Student: The target is the TetR family transcriptional regulator C-terminal domain-containing protein from Mycobacteroides abscessus.

Target sequence: QTELVLAAQPTLTQIDSMDGVEQWAQAILANHDVPGGPFGSMAAELKNDPAYQPALAAAFGQWQSLLADGLIRMQDRGHLDPHEDPQRLAAAVLATLHGGMLMGRATMDITVLRDSLEMALDSIRRALRD

Starting binder sequence: SDEERVEEILDMIESNLKELVKEEAPALASMLRPEDEVSIQATKPLPGGATLTIRLRIPNLRLTARITAKAGDVEKSREFEVDLRNPS

Folding the sequences together gives this model.
Amino acid sequence: QTELVLAAQPTLTQIDSMDGVEQWAQAILANHDVPGGPFGSMAAELKNDPAYQPALAAAFGQWQSLLADGLIRMQDRGHLDPHEDPQRLAAAVLATLHGGMLMGRATMDITVLRDSLEMALDSIRRALRD
Amino acid sequence: SDEERVEEILDMIESNLKELVKEEAPALASMLRPEDEVSIQATKPLPGGATLTIRLRIPNLRLTARITAKAGDVEKSREFEVDLRNPS
Repeated sequence: QTELVLAAQPTLTQIDSMDGVEQWAQAILANHDVPGGPFGSMAAELKNDPAYQPALAAAFGQWQSLLADGLIRMQDRGHLDPHEDPQRLAAAVLATLHGGMLMGRATMDITVLRDSLEMALDSIRRALRD
Repeated sequence: SDEERVEEILDMIESNLKELVKEEAPALASMLRPEDEVSIQATKPLPGGATLTIRLRIPNLRLTARITAKAGDVEKSREFEVDLRNPS
């Protein structure tokens, strides 16, 4: 069941425009409290599961790769600045979201995650062509 | 007192955040290169007009956190640092 909750979101695999990026962001917020997920509250038994941290790291790596693929599709279609590095932009976006998740969990406040997500989206918006 | 409230908030948040950062350090380190930069800040209003601000920065794979709590005329901060490649 942990593997199912850590699976990539469908909206992430379909990104080819800024609209797709925004749909992905809404899906993150809608699913922020899924048990066992990177953005959800942790039940004590899942936190103590020795497989949890490796599964979480694998999920973020998968999300990073899929987001990078989406940014590449956007770049190929002329939406993203051709001088941007999609791999590095994806890494920065996912790290920003991860940091927002940590702050949100530490404070038990979803608005912290929402603000971090907006910061991550702004980095993509700044990379958009014209 | 406002002083006691500020210290209580800082104790709780520093403890929670430090533990979480150390737990997630391998994942963060796997995402980033030393030249990548991440800077995130959030401010959260608290009951009674108090506020909490957290700023995270990750230069060169070293996460620094600054936590600031304010209640009334009292404002205090705490900082900690975690090397994401060697978090313990």

Tutor: The structures and binding effects discussed here are all model predictions, not experimental findings.

Student: Binder Leu52, on the second strand, only grazes target Thr107. How should Leu52Met rank against the starting design?

Tutor: Level with it in predicted binding. Methionine rests more fully against Thr107, but that seems to add little, so the starting design remains the parent.

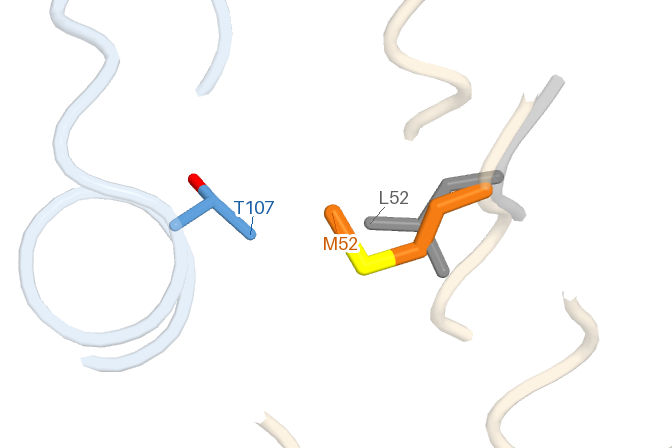
Leu52Met beside target Thr107, with the old side chain gray, the new one orange and target residues blue. Dashes in these pictures mark polar contacts in a single prediction; the text goes by what most predictions agree on, which may be fewer bonds.

Student: Asn16, in the binder's first helix, touches target Ala106 and hydrogen bonds to its backbone. Does Asn16Phe bind more tightly or more loosely?

Tutor: Far more loosely, by prediction, with no reliable bound arrangement. Phenylalanine's side chain cannot make that hydrogen bond, and its ring may be too bulky so near the target's backbone.

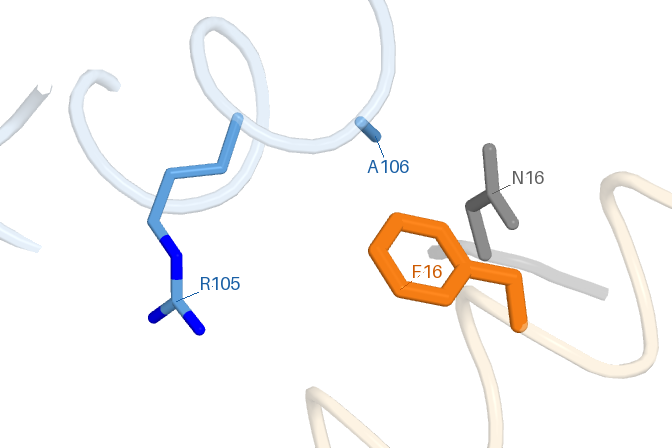
Asn16Phe with target Arg105 and Ala106.

Student: On the binder's strands, Lys44 forms a salt bridge with target Asp109, and Leu56 lies against target Gly99 and Met103. If I introduce Lys44Arg + Leu56Ala, does binding go down?

Tutor: Yes, predicted binding drops sharply, and the binder's placement becomes uncertain. Arginine keeps the positive charge while alanine removes hydrophobic bulk, so lost packing is a plausible cause, but the two effects can't be separated.

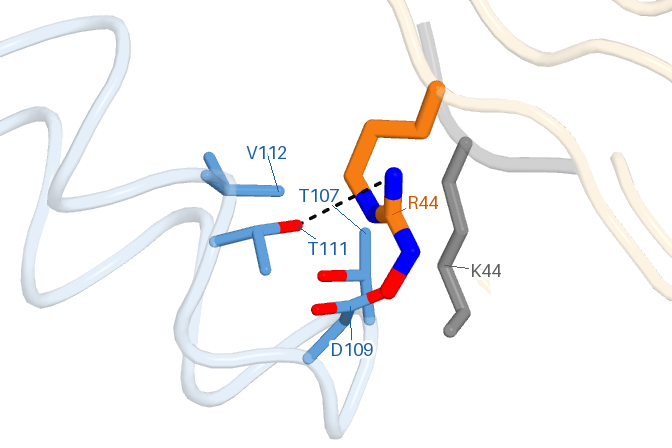
Lys44Arg near target Thr107, Asp109, Thr111 and Val112.

Student: Ala42, on the binder's first strand, touches target Val112. How does Ala42Lys affect recognition?

Tutor: Predicted recognition suffers badly. Lysine still touches Val112 and even forms a salt bridge with target Asp115, so the contacts don't explain the loss. Perhaps a long, charged side chain is costly to fit where a methyl group sat.

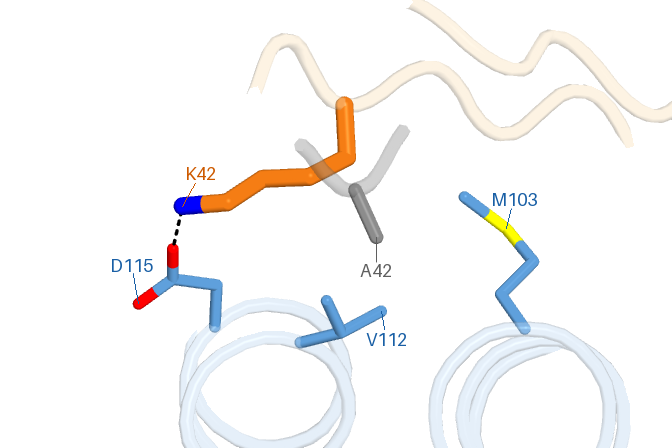
Ala42Lys with target Met103, Val112 and Asp115.

Student: Met31, at the end of the binder's first helix, contacts target Phe60, Leu94, Ala95 and His98, while binder Leu52 grazes target Thr107. Is Met31Val + Leu52Val a stronger or weaker binder than the parent?

Tutor: Neither; it is predicted to be about on par. Val31 touches target Phe60 and Gln64, and Val52 makes no lasting contact. Binder Pro26, Ala27 and Leu28 pick up target Gln53, Leu56 and Ala95 respectively, which may offset what is lost. The parent stays.

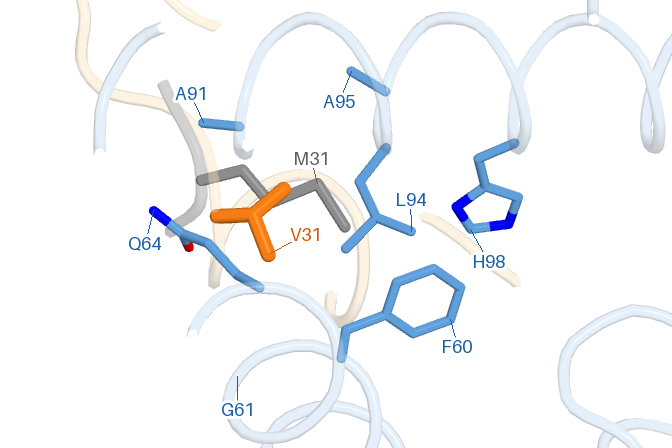
Met31Val amid target Phe60, Gln64, Leu94, Ala95 and His98.

Student: Leu28, in the binder's first helix, sits against target His98. Is binding impaired by Leu28Asn?

Tutor: Yes, it is predicted to be impaired. Asparagine hydrogen bonds to His98, but binder Met31 loses target Leu94, binder Asp36 loses its salt bridge to target Arg88, and binder Ala42 trades target Val112 for Met103. The hydrogen bond probably doesn't repay the loss of a hydrophobic side chain.

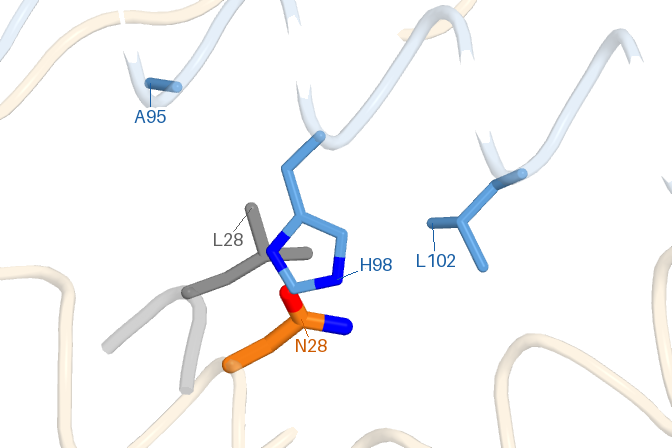
Leu28Asn with target Ala95, His98 and Leu102.

Student: Glu24, in the same helix, touches target His98 and Leu102, hydrogen bonds to the histidine and forms a salt bridge with target Arg105. Where does Glu24Met rank against the parent?

Tutor: Far below it in predicted binding, with no dependable picture of the complex. Methionine offers length but no strongly polar tip, which suggests that hydrophobic contact alone is not enough here.

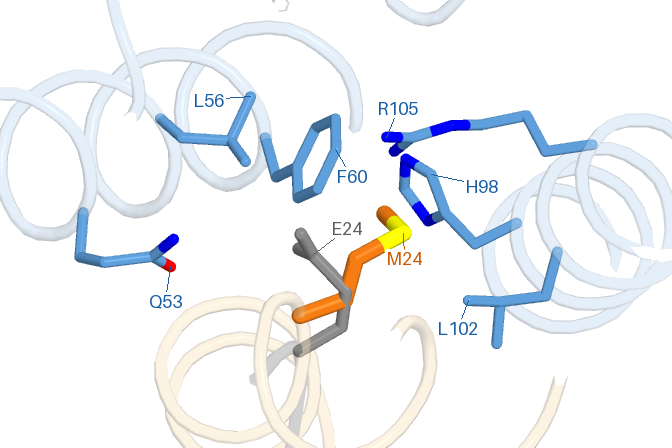
Glu24Met near target His98, Leu102 and Arg105.

Student: Back to binder Met31, against target Phe60, Leu94, Ala95 and His98. Does Met31Ile bind more tightly or more loosely?

Tutor: More tightly, the model predicts, and this design becomes the parent. Isoleucine keeps Phe60, Leu94 and Ala95, and exchanges His98 for target Gln64. A less flexible hydrophobic side chain may suit this patch. The shorter valine missed Leu94 and Ala95, though it came with another mutation.

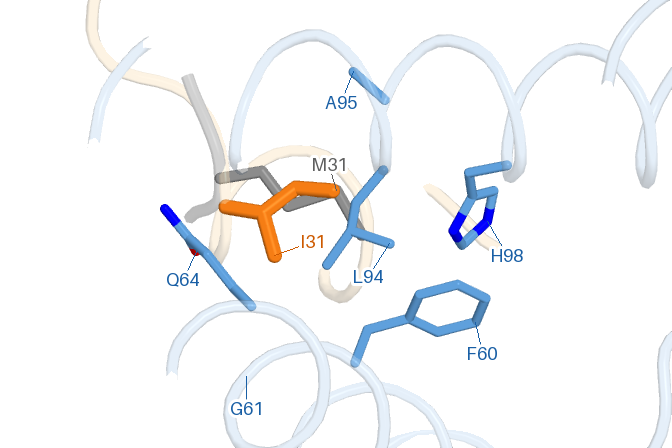
Met31Ile amid target Phe60, Gln64, Leu94, Ala95 and His98.

Student: Leu32, in the binder loop after that helix, touches target Ala95. If I add Leu32Ile, does binding go down?

Tutor: Yes, it drops in the prediction. Isoleucine still touches Ala95, but binder Ile31 no longer does, and binder Arg33 and Asp36 lose their contacts with target Arg88. Branching nearer the backbone may shift the loop.

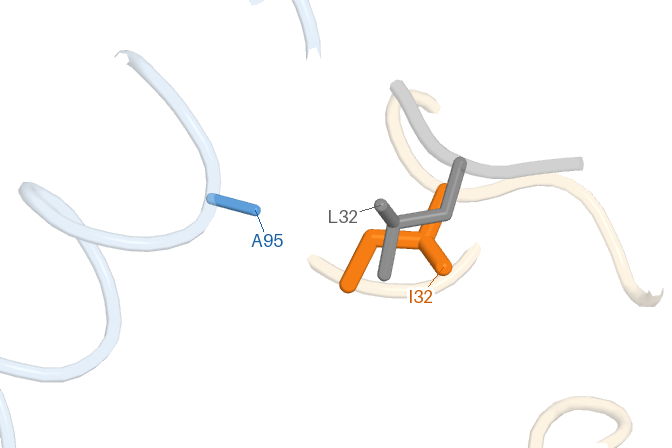
Leu32Ile beside target Ala95.

Student: Binder Leu28 still sits against target His98. What does Leu28Asn do to recognition now that the parent carries Ile31?

Tutor: Predicted recognition suffers severely, and this time no convincing bound arrangement emerges. Asparagine fares poorly in both backgrounds, which supports the inference that this position needs hydrophobic packing.

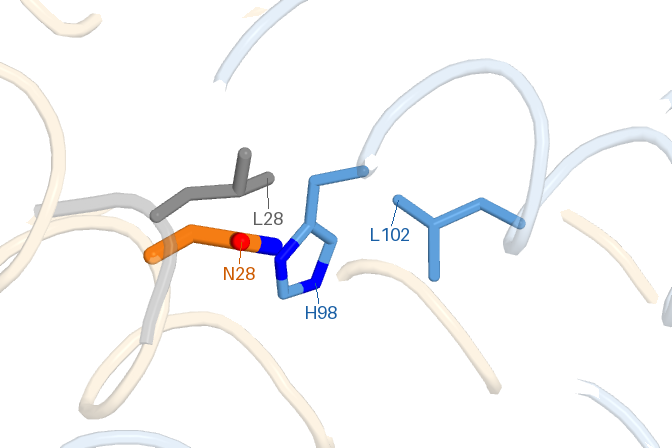
Leu28Asn, laid onto the earlier design's pose, with target His98 and Leu102.

Student: Binder Lys44 forms that salt bridge with target Asp109. Is Lys44Glu stronger or weaker than the parent?

Tutor: Much weaker, as modelled. Glutamate touches target Asp109 and Val112, but puts a negative charge beside the aspartate, and binder Glu23 loses a backbone hydrogen bond with target Gln53. Turning attraction into repulsion is the likely cause.

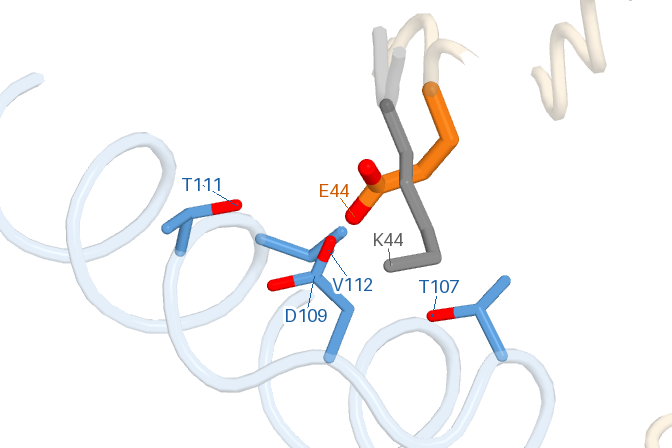
Lys44Glu near target Thr107, Asp109, Thr111 and Val112.

Student: On the binder's first strand, Val38 touches target Ala95, and Ile40 touches target Thr96, Gly99, Met103 and Met119. Is binding impaired by Val38Met + Ile40Val?

Tutor: Not at all; predicted binding is enhanced, and this becomes the parent. Met38 reaches Thr96 as well as Ala95, while Val40 keeps isoleucine's partners and adds target Ser116. Lengthening one side chain and trimming the other may seat the strand better, but neither mutation can take the credit alone.

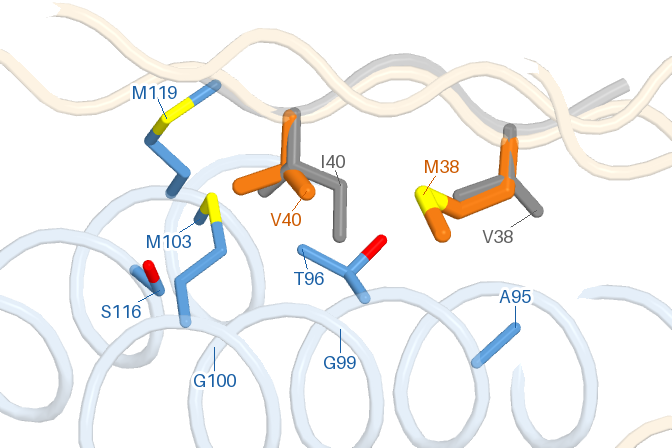
Val38Met + Ile40Val against target Ala95, Thr96, Gly99, Met103, Ser116 and Met119.

Student: Binder Val40 now lies against target Thr96, Gly99, Met103, Ser116 and Met119. How should Val40His rank?

Tutor: Far below the parent in predicted binding. Histidine keeps those partners and hydrogen bonds to Ser116, and binder Glu23 gains a salt bridge with target Lys47. However, binder Leu28 loses target Ala95, and binder Met38 loses Thr96. A bulky polar ring probably fits badly where valine and isoleucine are accommodated.

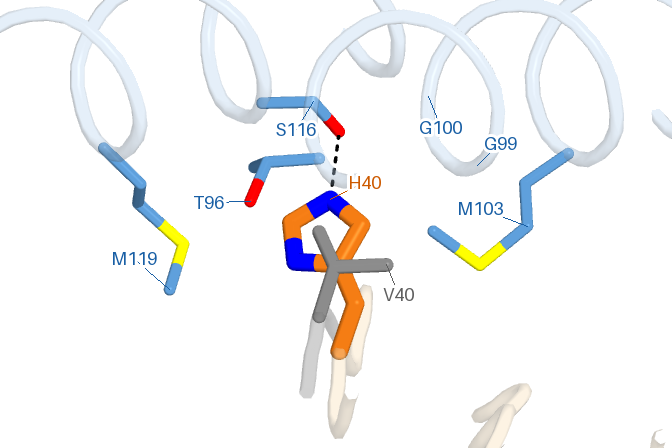
Val40His amid target Thr96, Gly99, Met103, Ser116 and Met119.

Student: In this parent, binder Glu24 hydrogen bonds to target Tyr52, touches target His98 and Leu102, and pairs with target Arg105. Does Glu24Arg bind more tightly or more loosely?

Tutor: Neither; it is expected to bind about as well, so the parent stays. Despite the like charge of Arg105 nearby, arginine hydrogen bonds to the backbone of target Pro38 and Gly40 and lies against target Leu56, His98, Met101 and Leu102. Binder Glu23 gains target Met42, while binder Asn16 loses its hydrogen bond to target Ala106. Arginine's polar contacts, which methionine couldn't make, may compensate for the lost salt bridge.

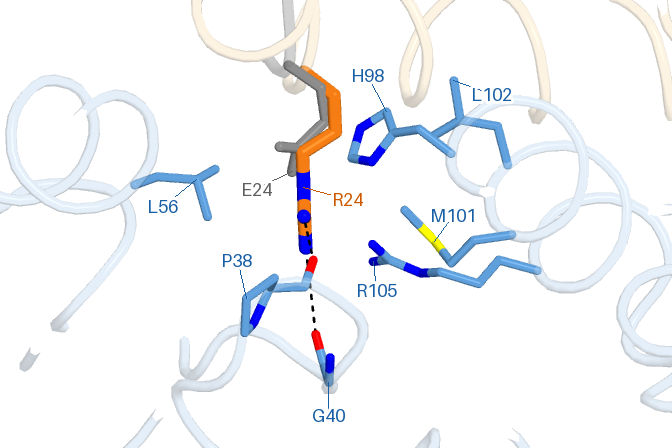
Glu24Arg with target Pro38, Gly40, Leu56, His98, Met101, Leu102 and Arg105.

Student: Gln41, on the binder's first strand, just brushes target Met103 and Met119. If I introduce Gln41Val, does binding go down?

Tutor: No, predicted binding holds steady. Valine settles against Met119 and binder Leu32 gains target Ala91, but binder Ile31 loses target Ala95. These small changes may cancel, and the mutation isn't kept.

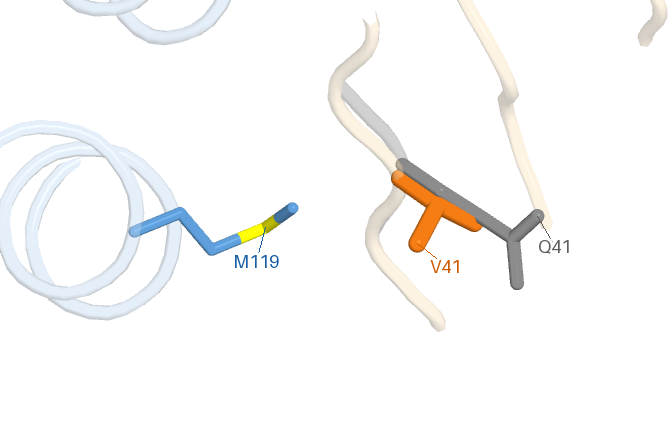
Gln41Val beside target Met119.

Student: Leu17, in the binder's first helix, contacts target Leu102 and Ala106, and binder Glu24 engages target Tyr52, His98, Leu102 and Arg105. How does Leu17Arg + Glu24Gln affect recognition?

Tutor: Predicted recognition suffers greatly, with no trustworthy placement on the target. Arginine brings a charge to a hydrophobic contact, and glutamine can't form the salt bridge. Either or both could be responsible.

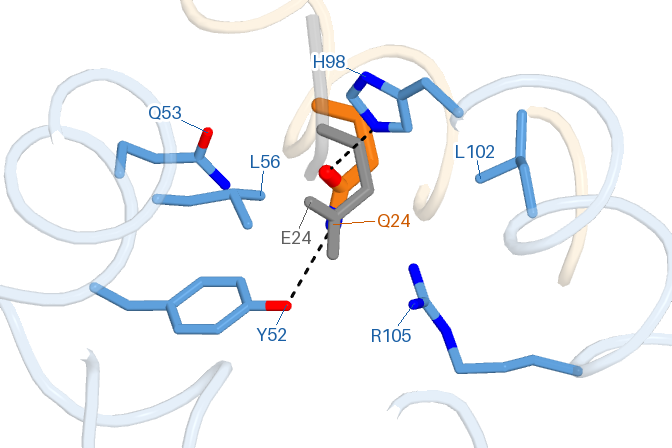
Glu24Gln near target Tyr52, His98, Leu102 and Arg105.

Student: Binder Leu28 touches target Ala95 and His98 in this parent. Is Leu28Phe stronger or weaker?

Tutor: Stronger, by prediction, so it is carried forward. Phenylalanine keeps both contacts and extends to target Gly99 and Leu102. Binder Glu24, Ala27 and Ile31 gain packing against target Tyr52, His98 and Ala91 respectively, though binder Asn16 loses its hydrogen bond to target Ala106. The ring probably fills space left open by glycine's lack of a side chain, adding hydrophobic contact where asparagine took it away.

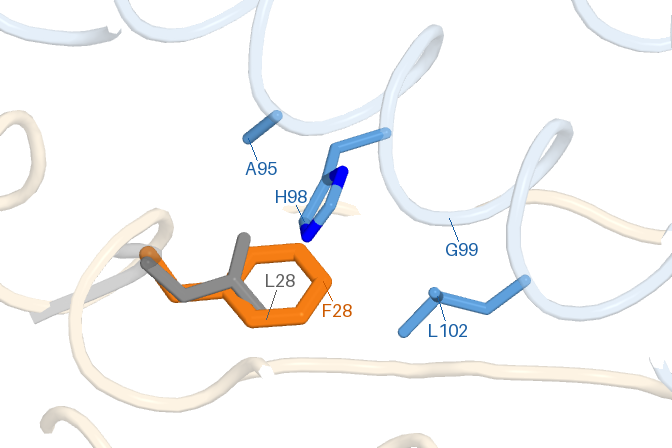
Leu28Phe against target Ala95, His98, Gly99 and Leu102.

Student: Which design is best overall?

Tutor: The one carrying Leu28Phe + Met31Ile + Val38Met + Ile40Val. It is predicted to bind far better than the starting design, with a confidently modelled interface.

Final binder sequence: SDEERVEEILDMIESNLKELVKEEAPAFASILRPEDEMSVQATKPLPGGATLTIRLRIPNLRLTARITAKAGDVEKSREFEVDLRNPS

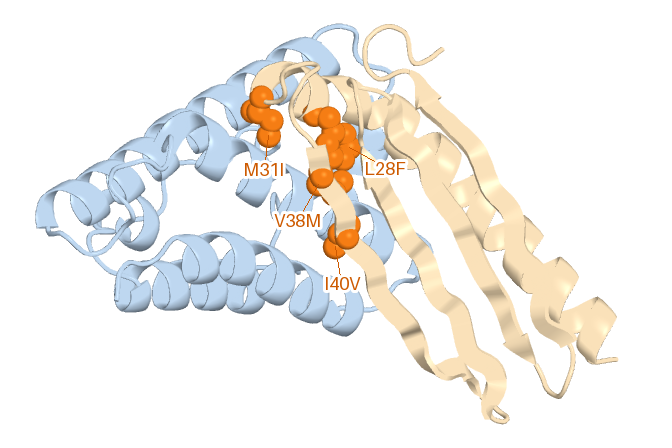
The final complex, with the target pale blue, the binder pale orange and the side chains that differ from the start as orange spheres.

Student: So what does this target want from a binder?

Tutor: The predictions favor well-fitted hydrophobic side chains along the target helix running from Ala91 to Ala106. On the binder, that means an aromatic ring at 28, isoleucine at 31 reaching across to target Phe60, leucine at 32, and methionine at 38 together with valine at 40. Binder Leu17 and Leu56 also cover this helix and seem worth keeping, though each was changed only alongside another mutation.

Around that core, they favor a positive charge at binder position 44, facing target Asp109, and a small side chain at 42. Position 24 appears to need a long side chain with a charged, hydrogen-bonding tip, either glutamate or arginine. Binder positions 41 and 52 look tolerant of the changes tried.

They disfavor polar side chains at binder positions 28 and 40, a bulky ring at 16, methionine at 24, isoleucine at 32, lysine at 42 and a negative charge at 44. A new hydrogen bond or salt bridge is no assurance of better predicted binding when the side chain making it suits its surroundings poorly.